Biochemist: The target is a bacterial YkuD domain-containing protein, with this sequence: MPSIIKKLVFFLSVFCITGWWGPFAFLDMLFGNNVDTPPGTQAWLNQEVSSITSQASNLDVNVLKLGLKAYLKARQEGLDAKQLLTIIDYSKPSTERRLFVVDLKKAKVLYNTWVSHGKNSGEIETRSFSNSPGSLKTSLGVFLTGEPYEGGNGYSLHLTGLEPGFNDKAYSRSIVMHGAWYVGPGQRGRSWGCPAVSTSLAKPIIDTIKDRTLIFAYGRDPNYLRKSTFLTG

The starting design is an 82-residue minibinder: MSVEERYEELTPEEKEEFERLVEIFKEKNGINFEYEDLFDVLNDPRDPDEILIQVAPNWTPEEKRRLKKLIREYRRRKRRRQ

Predicted starting complex, target first:
Amino acid sequence: MPSIIKKLVFFLSVFCITGWWGPFAFLDMLFGNNVDTPPGTQAWLNQEVSSITSQASNLDVNVLKLGLKAYLKARQEGLDAKQLLTIIDYSKPSTERRLFVVDLKKAKVLYNTWVSHGKNSGEIETRSFSNSPGSLKTSLGVFLTGEPYEGGNGYSLHLTGLEPGFNDKAYSRSIVMHGAWYVGPGQRGRSWGCPAVSTSLAKPIIDTIKDRTLIFAYGRDPNYLRKSTFLTG
Amino acid sequence: MSVEERYEELTPEEKEEFERLVEIFKEKNGINFEYEDLFDVLNDPRDPDEILIQVAPNWTPEEKRRLKKLIREYRRRKRRRQ
């Protein structure tokens, strides 16, 4: 999508020309610029993917595309309040920065940091997932953030899993985002299923993503990837 | 401090319950549950009832009572050392 600057003002067009490029009649020369691309169009997807991957080379483009697809479905259902998307790529080891907070309105990566997984999901690698209470395993899928609270681990964030059978027991399992000492480049998965971030980043991340934003927890689980209604339709 | 050193600091009564609880965890959560994992439970600052929801939701009432008792005794002893 280079050189969009040559386009004219889109919303002034009454032309019948179809497509994202719209009628050339938009008077782009009258303003320095960009009209926000509507979420869900191909142009929006291309812009988000291009911008985000340029800012976070360690975010797998296919994982990002799945996260954007899940986000659009959640937005269509009226679930999103802030145009933010948090992606956790559990296909990467706990020793890598595999949590990404993305501002989709600005196409900007706000955070890229470490996150712990459940101890029974694996040591460094996150290989096994569960929705079952007491499993001590991470759950996959789309979560909706709720209100923060002060708990025993400090400032914490309630999470509701949106995918029946995959993460919908998260709230009753007390799966929350919280800070923890066992998060960082030398650390294995050590939670009981909670996505834990470093103690120094817990408050700023939670304050950013609280109150009805989406978290997409990705992993290489063929059953989840095939059956998720957020990913397949 | 090593896991062995932390274990040796437990009282004889605590050691007995610690060993019993590790075995219950192994039975319910798999053979790879180790002493360090139980210390992670004992050192977690959350309310014991919340901890049990996460780690022991399907335990019998007696097993839950034993775990809560050890958590509370461990916390009390740590406070006296500080």
């Amino acid at each position: 999508m280079p050189s969009i600057i040559k386009k004219l003002v889109f919303f002034l067009s009454v032309f019948c020309i179809t497509g994202w490029w719209g009628p050339f009649a938009f008077l782009d020369m009258l303003f320095g610029n960009n009209v926000d691309t509507p979420p869900g169009t191909q142009a929006w997807l291309n812009q988000e993917v291009s911008s985000i991957t340029s800012q976070a080379s360690n975010l797998d483009v296919n994982v990002l595309k799945l996260g954007l697809k899940a986000y659009l479905k959640a937005r269509q259902e009226g679930l999103d309040a802030k145009q933010l998307l948090t992606i956790i790529d559990y296909s990467k080891p706990s020793t890598e920065r595999r949590l990404f907070v993305v501002d989709l309105k600005k196409a900007k990566v706000l955070y890229n940091t470490w996150v712990s997984h459940g101890k029974n999901s694996g040591e460094i690698e996150t290989r096994s997932f569960s929705n079952s209470p007491g499993s001590l395993k991470t759950s996959l899928g789309v979560f909706l953030t709720g209100e923060p609270y002060e708990g025993g681990n400090g400032y914490s964030l309630h999470l509701t899993g949106l995918e029946p059978g995959f993460n919908d027991k998260a709230y009753s399992r007390s799966i929350v985002m919280h800070g923890a000492w066992y998060v960082g480049p030398g650390q294995r998965g050590r939670s009981w299923g909670c996505p834990a971030v470093s103690t120094s980043l817990a408050k700023p991340i939670i304050d950013t993503i609280k109150d009805r934003t989406l978290i997409f927890a990705y992993g290489r689980d063929p059953n989840y990837l095939r059956k998720s209604t957020f990913l397949t339709g | 401090m090593s896991v062995e050193e932390r274990y040796e600091e437990l009282t004889p009564e605590e050691k007995e319950e610690f060993e019993r609880l590790v075995e219950i965890f192994k039975e319910k959560n798999g053979i790879n549950f180790e002493y360090e994992d139980l210390f992670d439970v004992l050192n977690d600052p959350r309310d014991p009832d919340e901890i049990l929801i996460q780690v022991a939701p399907n335990w019998t009432p007696e097993e839950k009572r034993r775990l809560k008792k050890l958590i509370r005794e461990y916390r009390r002893r740590k406070r006296r050392r500080q």

Where does it sit?

Structural biologist: On a site made largely of loops, where the target's W192 and L136 offer nonpolar surface and its K119, R188 and R190 supply positive charge. All structures and binding changes here are computed, not measured, and reflect how a structure prediction model rates each variant's interface.

Biochemist: Taking the starting design as the reference, what does Q to M at position 54 do?

Structural biologist: Q54, in binder helix 4, lies against the target's S174 and W192 and hydrogen-bonds to the S174 backbone. The substitution is expected to enhance affinity, so this variant becomes the reference. Methionine gives up the bond but keeps both neighbours, and its nonpolar chain probably suits the tryptophan ring better.

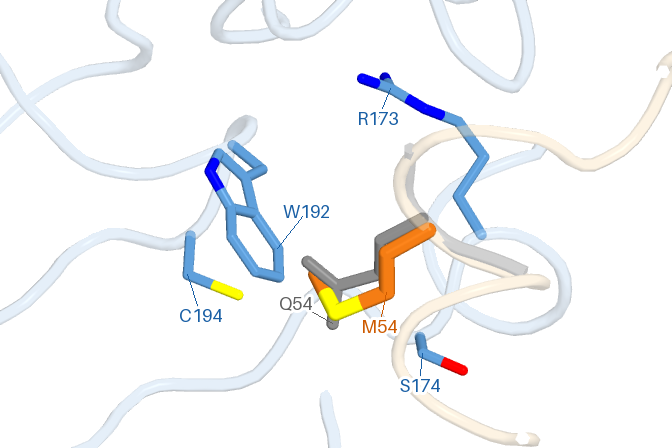
Q to M at position 54, with the old side chain gray, the new one orange, and target R173, S174, W192 and C194 blue. Dashes in these pictures mark polar contacts in a single prediction; the text follows the consensus of the predictions, so the two can differ.

Biochemist: And D to L at position 44?

Structural biologist: D44 sits in a binder loop, touching the target's W192. The variant scores far below the reference. It has no reliable placement on the target, so the cause is unclear, but adding a nonpolar group near W192 is evidently not enough.

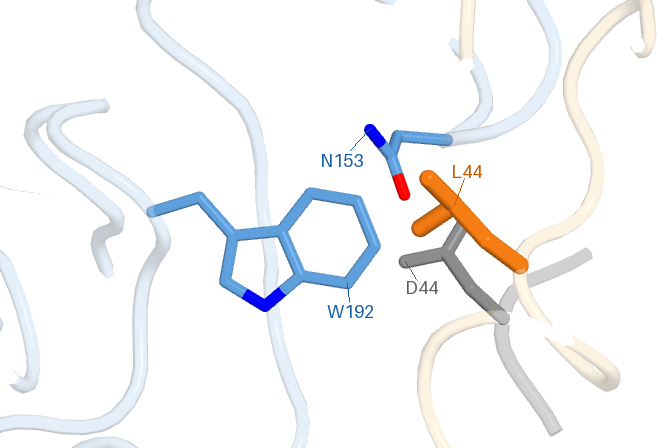
D to L at position 44, beside target N153 and W192.

Biochemist: What about D to G at position 44?

Structural biologist: Removing the side chain that meets W192 is expected to reduce affinity. Glycine makes no lasting contact, while binder R46 leaves target G152 and hydrogen-bonds to target H178. Since both leucine and glycine fall short, aspartate may help shape this loop.

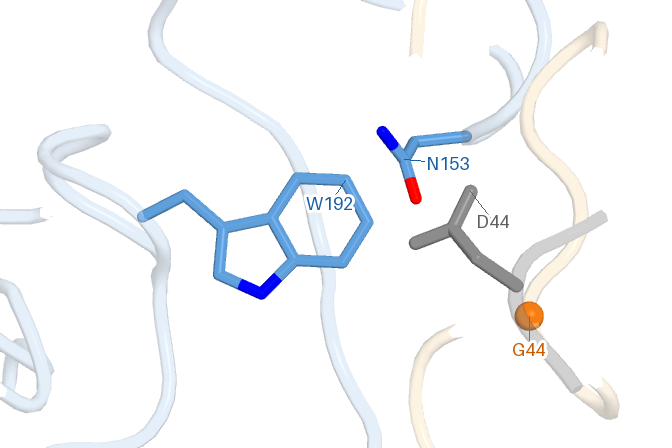
D to G at position 44, beside target N153 and W192.

Biochemist: How about N to K at position 32 with R to H at position 46?

Structural biologist: Both are binder loop residues: N32 grazes target K119, and R46 rests against target G152, N153 and W192. The pair is expected to reduce affinity sharply. No dependable pose emerges. Lysine might repel K119, or histidine might lack arginine's reach, but the effects cannot be separated.

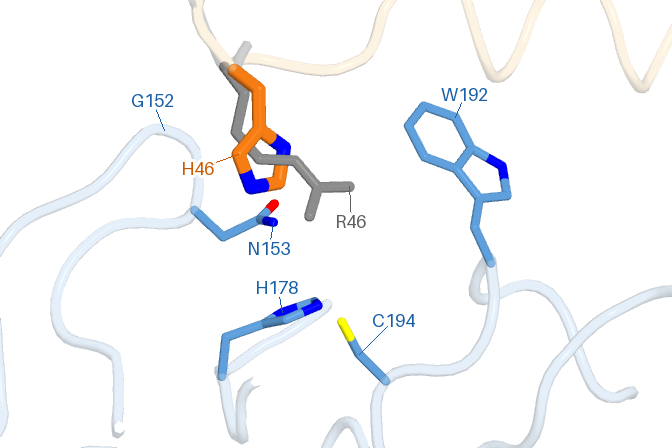
R to H at position 46, near target G152, N153, H178 and W192.

Biochemist: What happens with V to E at position 55?

Structural biologist: V55, in helix 4, nestles against the target's L136 and W192. Glutamate scores far below it. The binder's placement becomes uncertain, plausibly because burying a charge between two nonpolar side chains is costly.

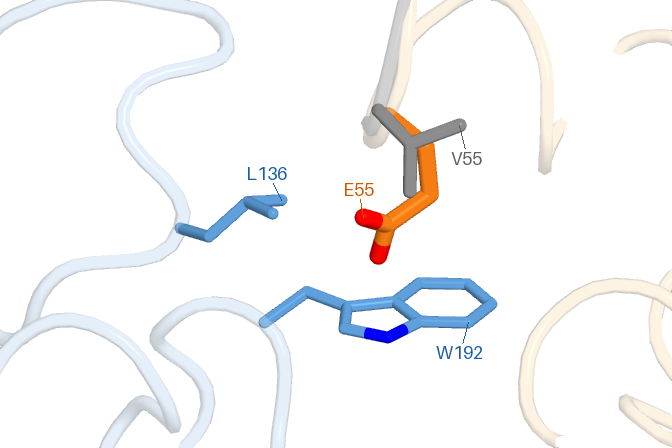
V to E at position 55, laid onto the earlier design's pose, with target L136 and W192.

Biochemist: And N to D at position 29?

Structural biologist: N29, in helix 2, leans on target L136. This variant scores below the reference. D29 only brushes target G134, although the backbone of binder N32 gains a hydrogen bond to target K119. Aspartate is about the size of asparagine, so its charge is the likelier problem.

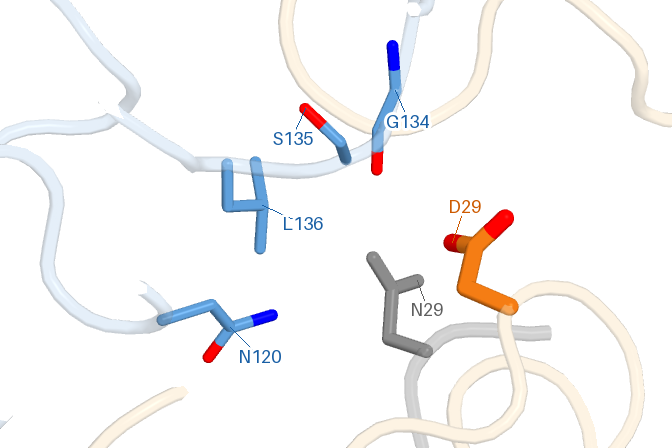
N to D at position 29, with target N120, G134, S135 and L136.

Biochemist: What of N to D at position 32 with I to H at position 53?

Structural biologist: N32 lightly touches target K119, and I53, in helix 4, skims target S172 and S174. Together the substitutions are expected to enhance affinity, and both join M54 in the reference. D32 has no stable contact, whereas H53 hydrogen-bonds to the S172 backbone. That bond is a plausible explanation, though this variant cannot apportion the credit.

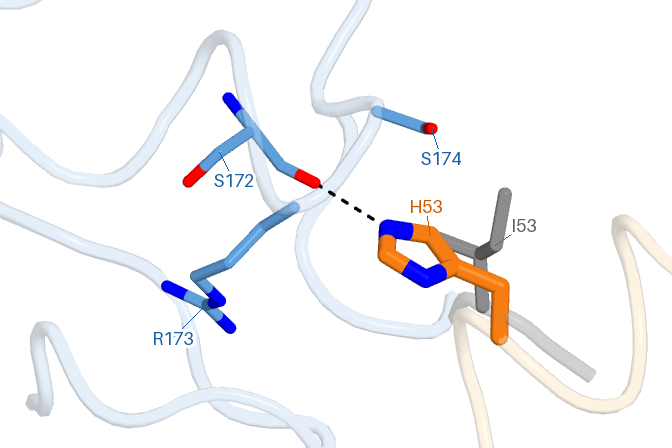
I to H at position 53, beside target S172, R173 and S174.

Biochemist: Then R to S at position 46 with H to T at position 53?

Structural biologist: R46 lies against target G152 and W192, and H53 has its bond to target S172. The combination scores far below the reference. S46 hydrogen-bonds to target N153, while T53 scarcely reaches S172 through S174. Binder N29 gains a backbone hydrogen bond with target N120, but binder D37 loses a salt bridge to target R188. Both replacements may be too short for the original contacts.

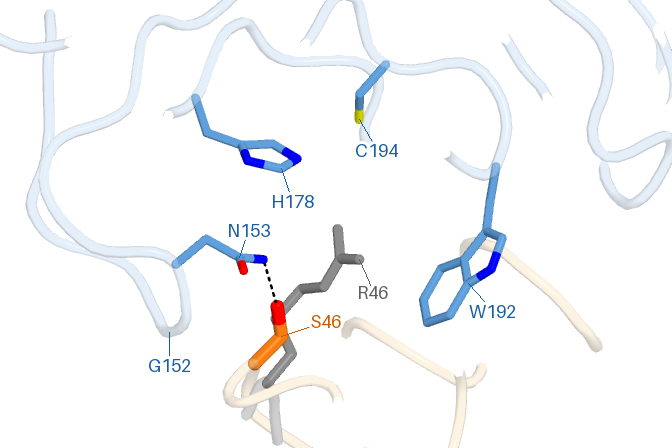
R to S at position 46, near target G152, N153, H178 and W192.

Biochemist: How do D to L at position 37 and R to Y at position 46 fare together?

Structural biologist: D37, in helix 3, forms salt bridges with target K119 and R188, while R46 meets target G152 and W192. This pair is expected to reduce affinity greatly. The model cannot place the binder with confidence. Leucine cannot pair with those charges and tyrosine may fit poorly, so either could be responsible.

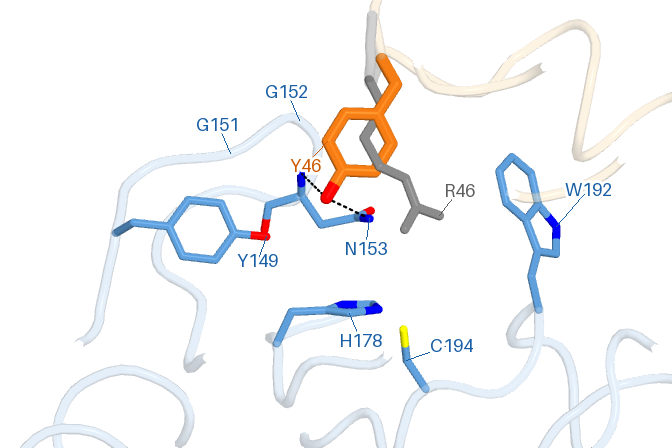
R to Y at position 46, near target Y149, G152, N153, H178 and W192.

Biochemist: And D to N at position 40 with V to P at position 55?

Structural biologist: D40, in helix 3, pairs with target R190, and V55 covers target L136 and W192. The variant scores far below the reference. Its pose is unreliable, leaving only chemical guesses: asparagine removes a charge, and proline may distort helix 4.

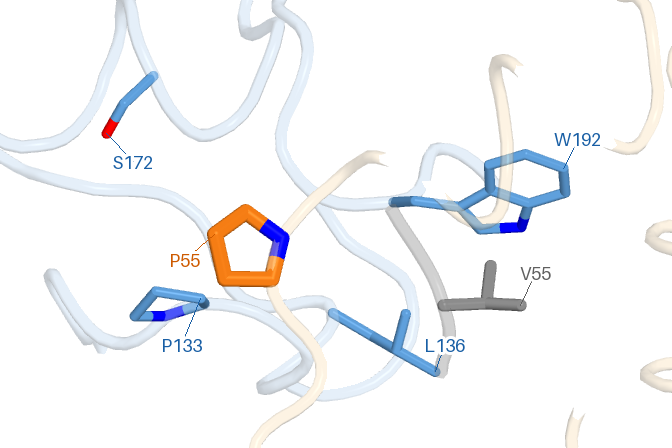
V to P at position 55, laid onto the earlier design's pose, with target P133, L136, S172 and W192.

Biochemist: What does H to V at position 53 do?

Structural biologist: It replaces the histidine bonded to the target's S172 backbone, and is expected to reduce affinity. Valine makes only glancing contact with S172 through S174, and binder D37 loses its bridge to target R188. Valine's inability to form a side-chain hydrogen bond probably contributes.

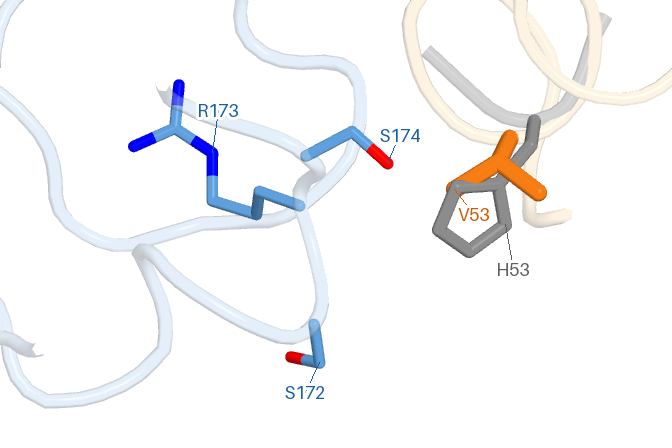
H to V at position 53, beside target S172, R173 and S174.

Biochemist: What about D to E at position 40?

Structural biologist: D40 forms a salt bridge with target R190. Glutamate scores far below it, despite the same charge. E40 bridges both target R188 and R190, and binder N29 gains a backbone bond with target N120, but binder D37 loses R188. The longer side chain may draw R188 away from D37, although the contacts hardly explain so large a drop.

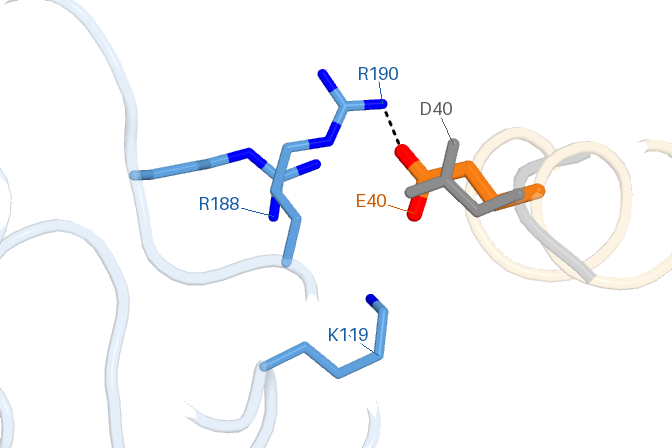
D to E at position 40, with target K119, R188 and R190.

Biochemist: And D to E at position 37 with P to V at position 45?

Structural biologist: D37 bridges target K119 and R188, while P45, in the binder loop, sits against target G152 and N153. These substitutions are expected to reduce affinity substantially. E37 keeps the R188 bridge but touches K119 without pairing with its charge, and V45 retains only G152. Either loss could matter.

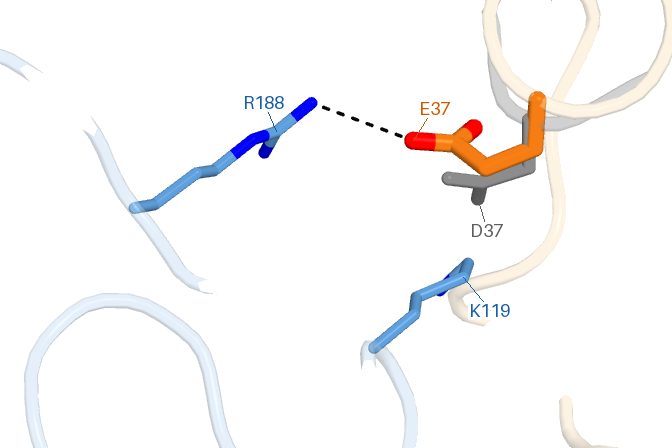
D to E at position 37, with target K119 and R188.

Biochemist: How about P to G at position 45?

Structural biologist: Proline rests on the target's G152 and N153. Glycine scores above it and is carried into the reference. The G45 backbone and binder D44 now both hydrogen-bond to N153, while binder R46 trades its G152 contact for a hydrogen bond to target H178. Glycine restores a backbone NH and adds flexibility, which probably lets the loop settle into these polar contacts.

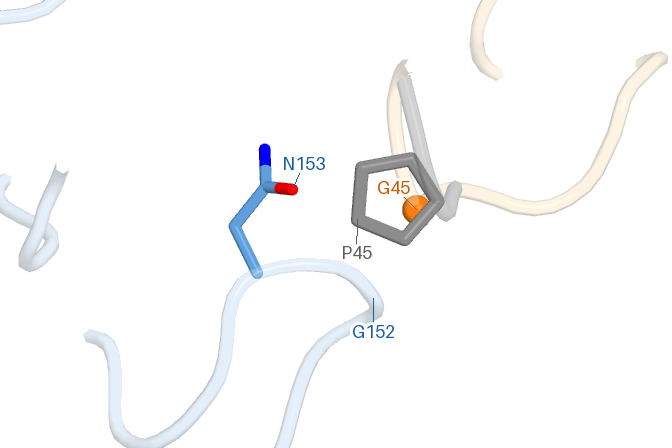
P to G at position 45, beside target G152 and N153.

Biochemist: What does M to Q at position 54 do in this setting?

Structural biologist: M54 lies against target S174 and W192. Restoring glutamine is expected to reduce affinity sharply. The bond to the S174 backbone returns, while binder R46 drops target H178 and goes back to target G152. Both comparisons at position 54 suggest that nonpolar packing is worth more here than that backbone bond.

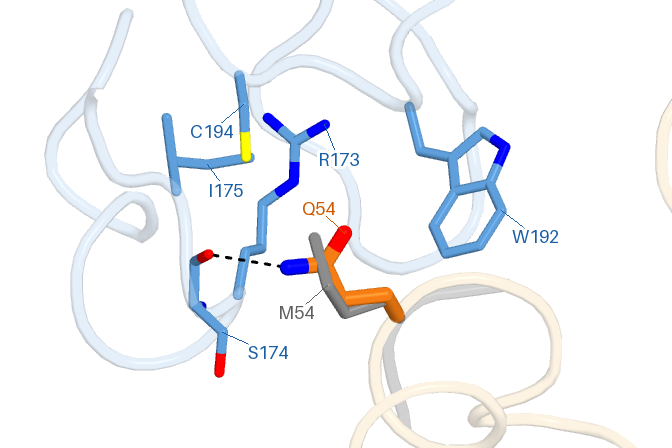
M to Q at position 54, with target R173, S174, I175, W192 and C194.

Biochemist: And D to Q at position 37?

Structural biologist: D37 pairs with the target's K119 and R188. The variant scores far below the reference. Q37 still touches K119, but both salt bridges are gone. Binder E34 picks up R188 while coming close to the like-charged target E123. A negative charge at position 37 therefore seems hard to replace from elsewhere.

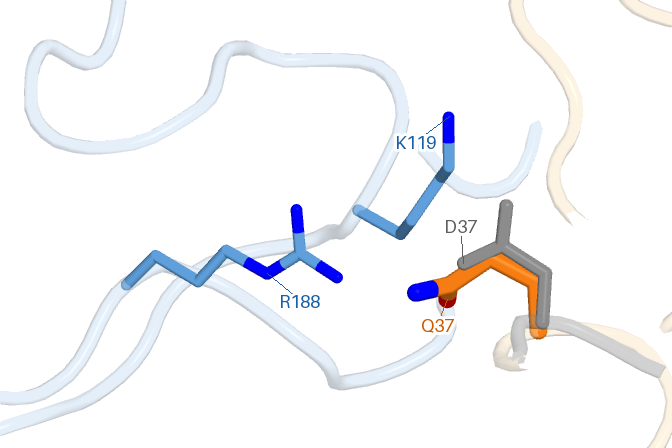
D to Q at position 37, with target K119 and R188.

Biochemist: What happens with H to A at position 53?

Structural biologist: H53 hydrogen-bonds to the backbone of target S172. Alanine is expected to reduce affinity. It makes no persistent contact, and binder R46 loses its bond to target H178. As with valine, the likely lesson is that this position needs both reach and a polar group.

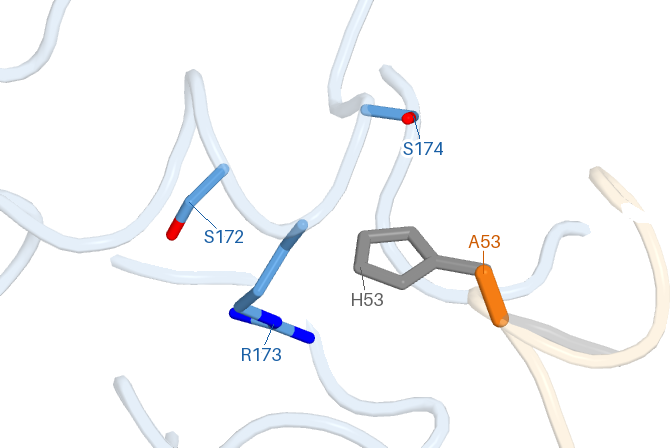
H to A at position 53, beside target S172, R173 and S174.

Biochemist: And N to Y at position 29?

Structural biologist: N29 now hydrogen-bonds to the target's G134 backbone and touches its L136. The variant scores about level with the reference, which keeps asparagine. Y29 has no consistent contact, but binder F33 settles on L136 and the backbone of binder D32 bonds to target K119, perhaps compensating. The earlier drop with aspartate may thus owe more to charge than to lost contacts.

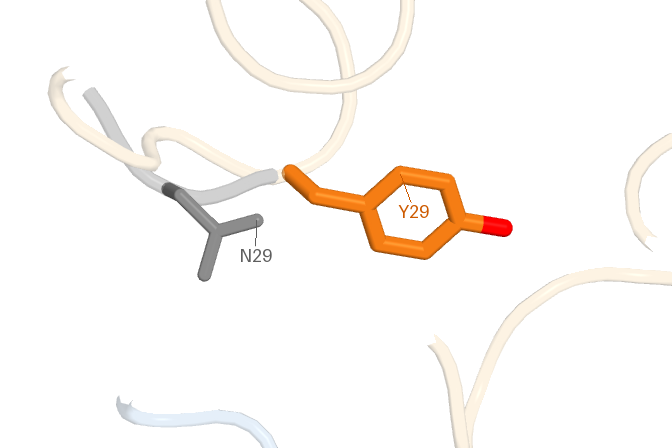
N to Y at position 29, with the old binder laid onto the new pose and no target residue close enough to be drawn.

Biochemist: Which design comes out best overall?

Structural biologist: The one carrying N to D at position 32, P to G at position 45, I to H at position 53 and Q to M at position 54. It scores far above the starting design, and its interface is predicted with confidence. Its sequence is: MSVEERYEELTPEEKEEFERLVEIFKEKNGIDFEYEDLFDVLNDGRDPDEILHMVAPNWTPEEKRRLKKLIREYRRRKRRRQ

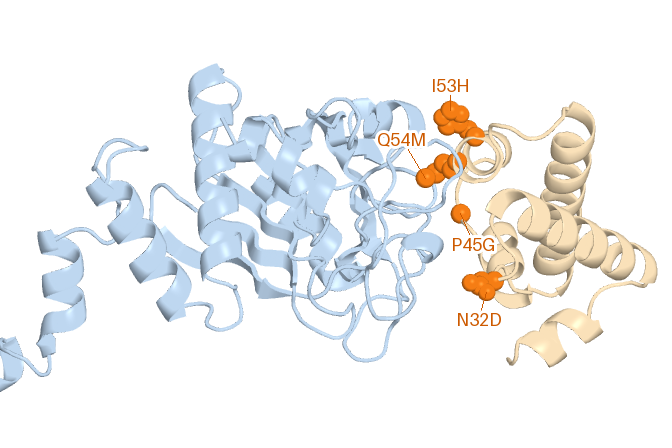
The whole final complex, with the target pale blue, the binder pale orange, and side chains that differ from the start as orange spheres.

Biochemist: So what does this target want from a binder?

Structural biologist: The predictions favor nonpolar cover for the target's W192, supplied by binder V41, I51, M54 and V55, with V55 also reaching target L136. They also favor an acidic face on helix 3, where E36, D37 and D40 meet the target's K119, R188 and R190, with aspartate preferred at 37 and 40.

Around these, the binder does best with aspartate at 44, glycine at 45 and arginine at 46, forming a loop that hydrogen-bonds to target N153 and H178, and with histidine at 53 reaching the target's S172 backbone. Binder position 29 tolerates tyrosine but scores lower with aspartate.

The predictions argue against putting glutamate at 55 or glutamine at 54, neutralizing D37, lengthening D40, replacing D44 with leucine or glycine, and shrinking H53. Keeping R46 also looks prudent, although its replacements all come paired with another substitution.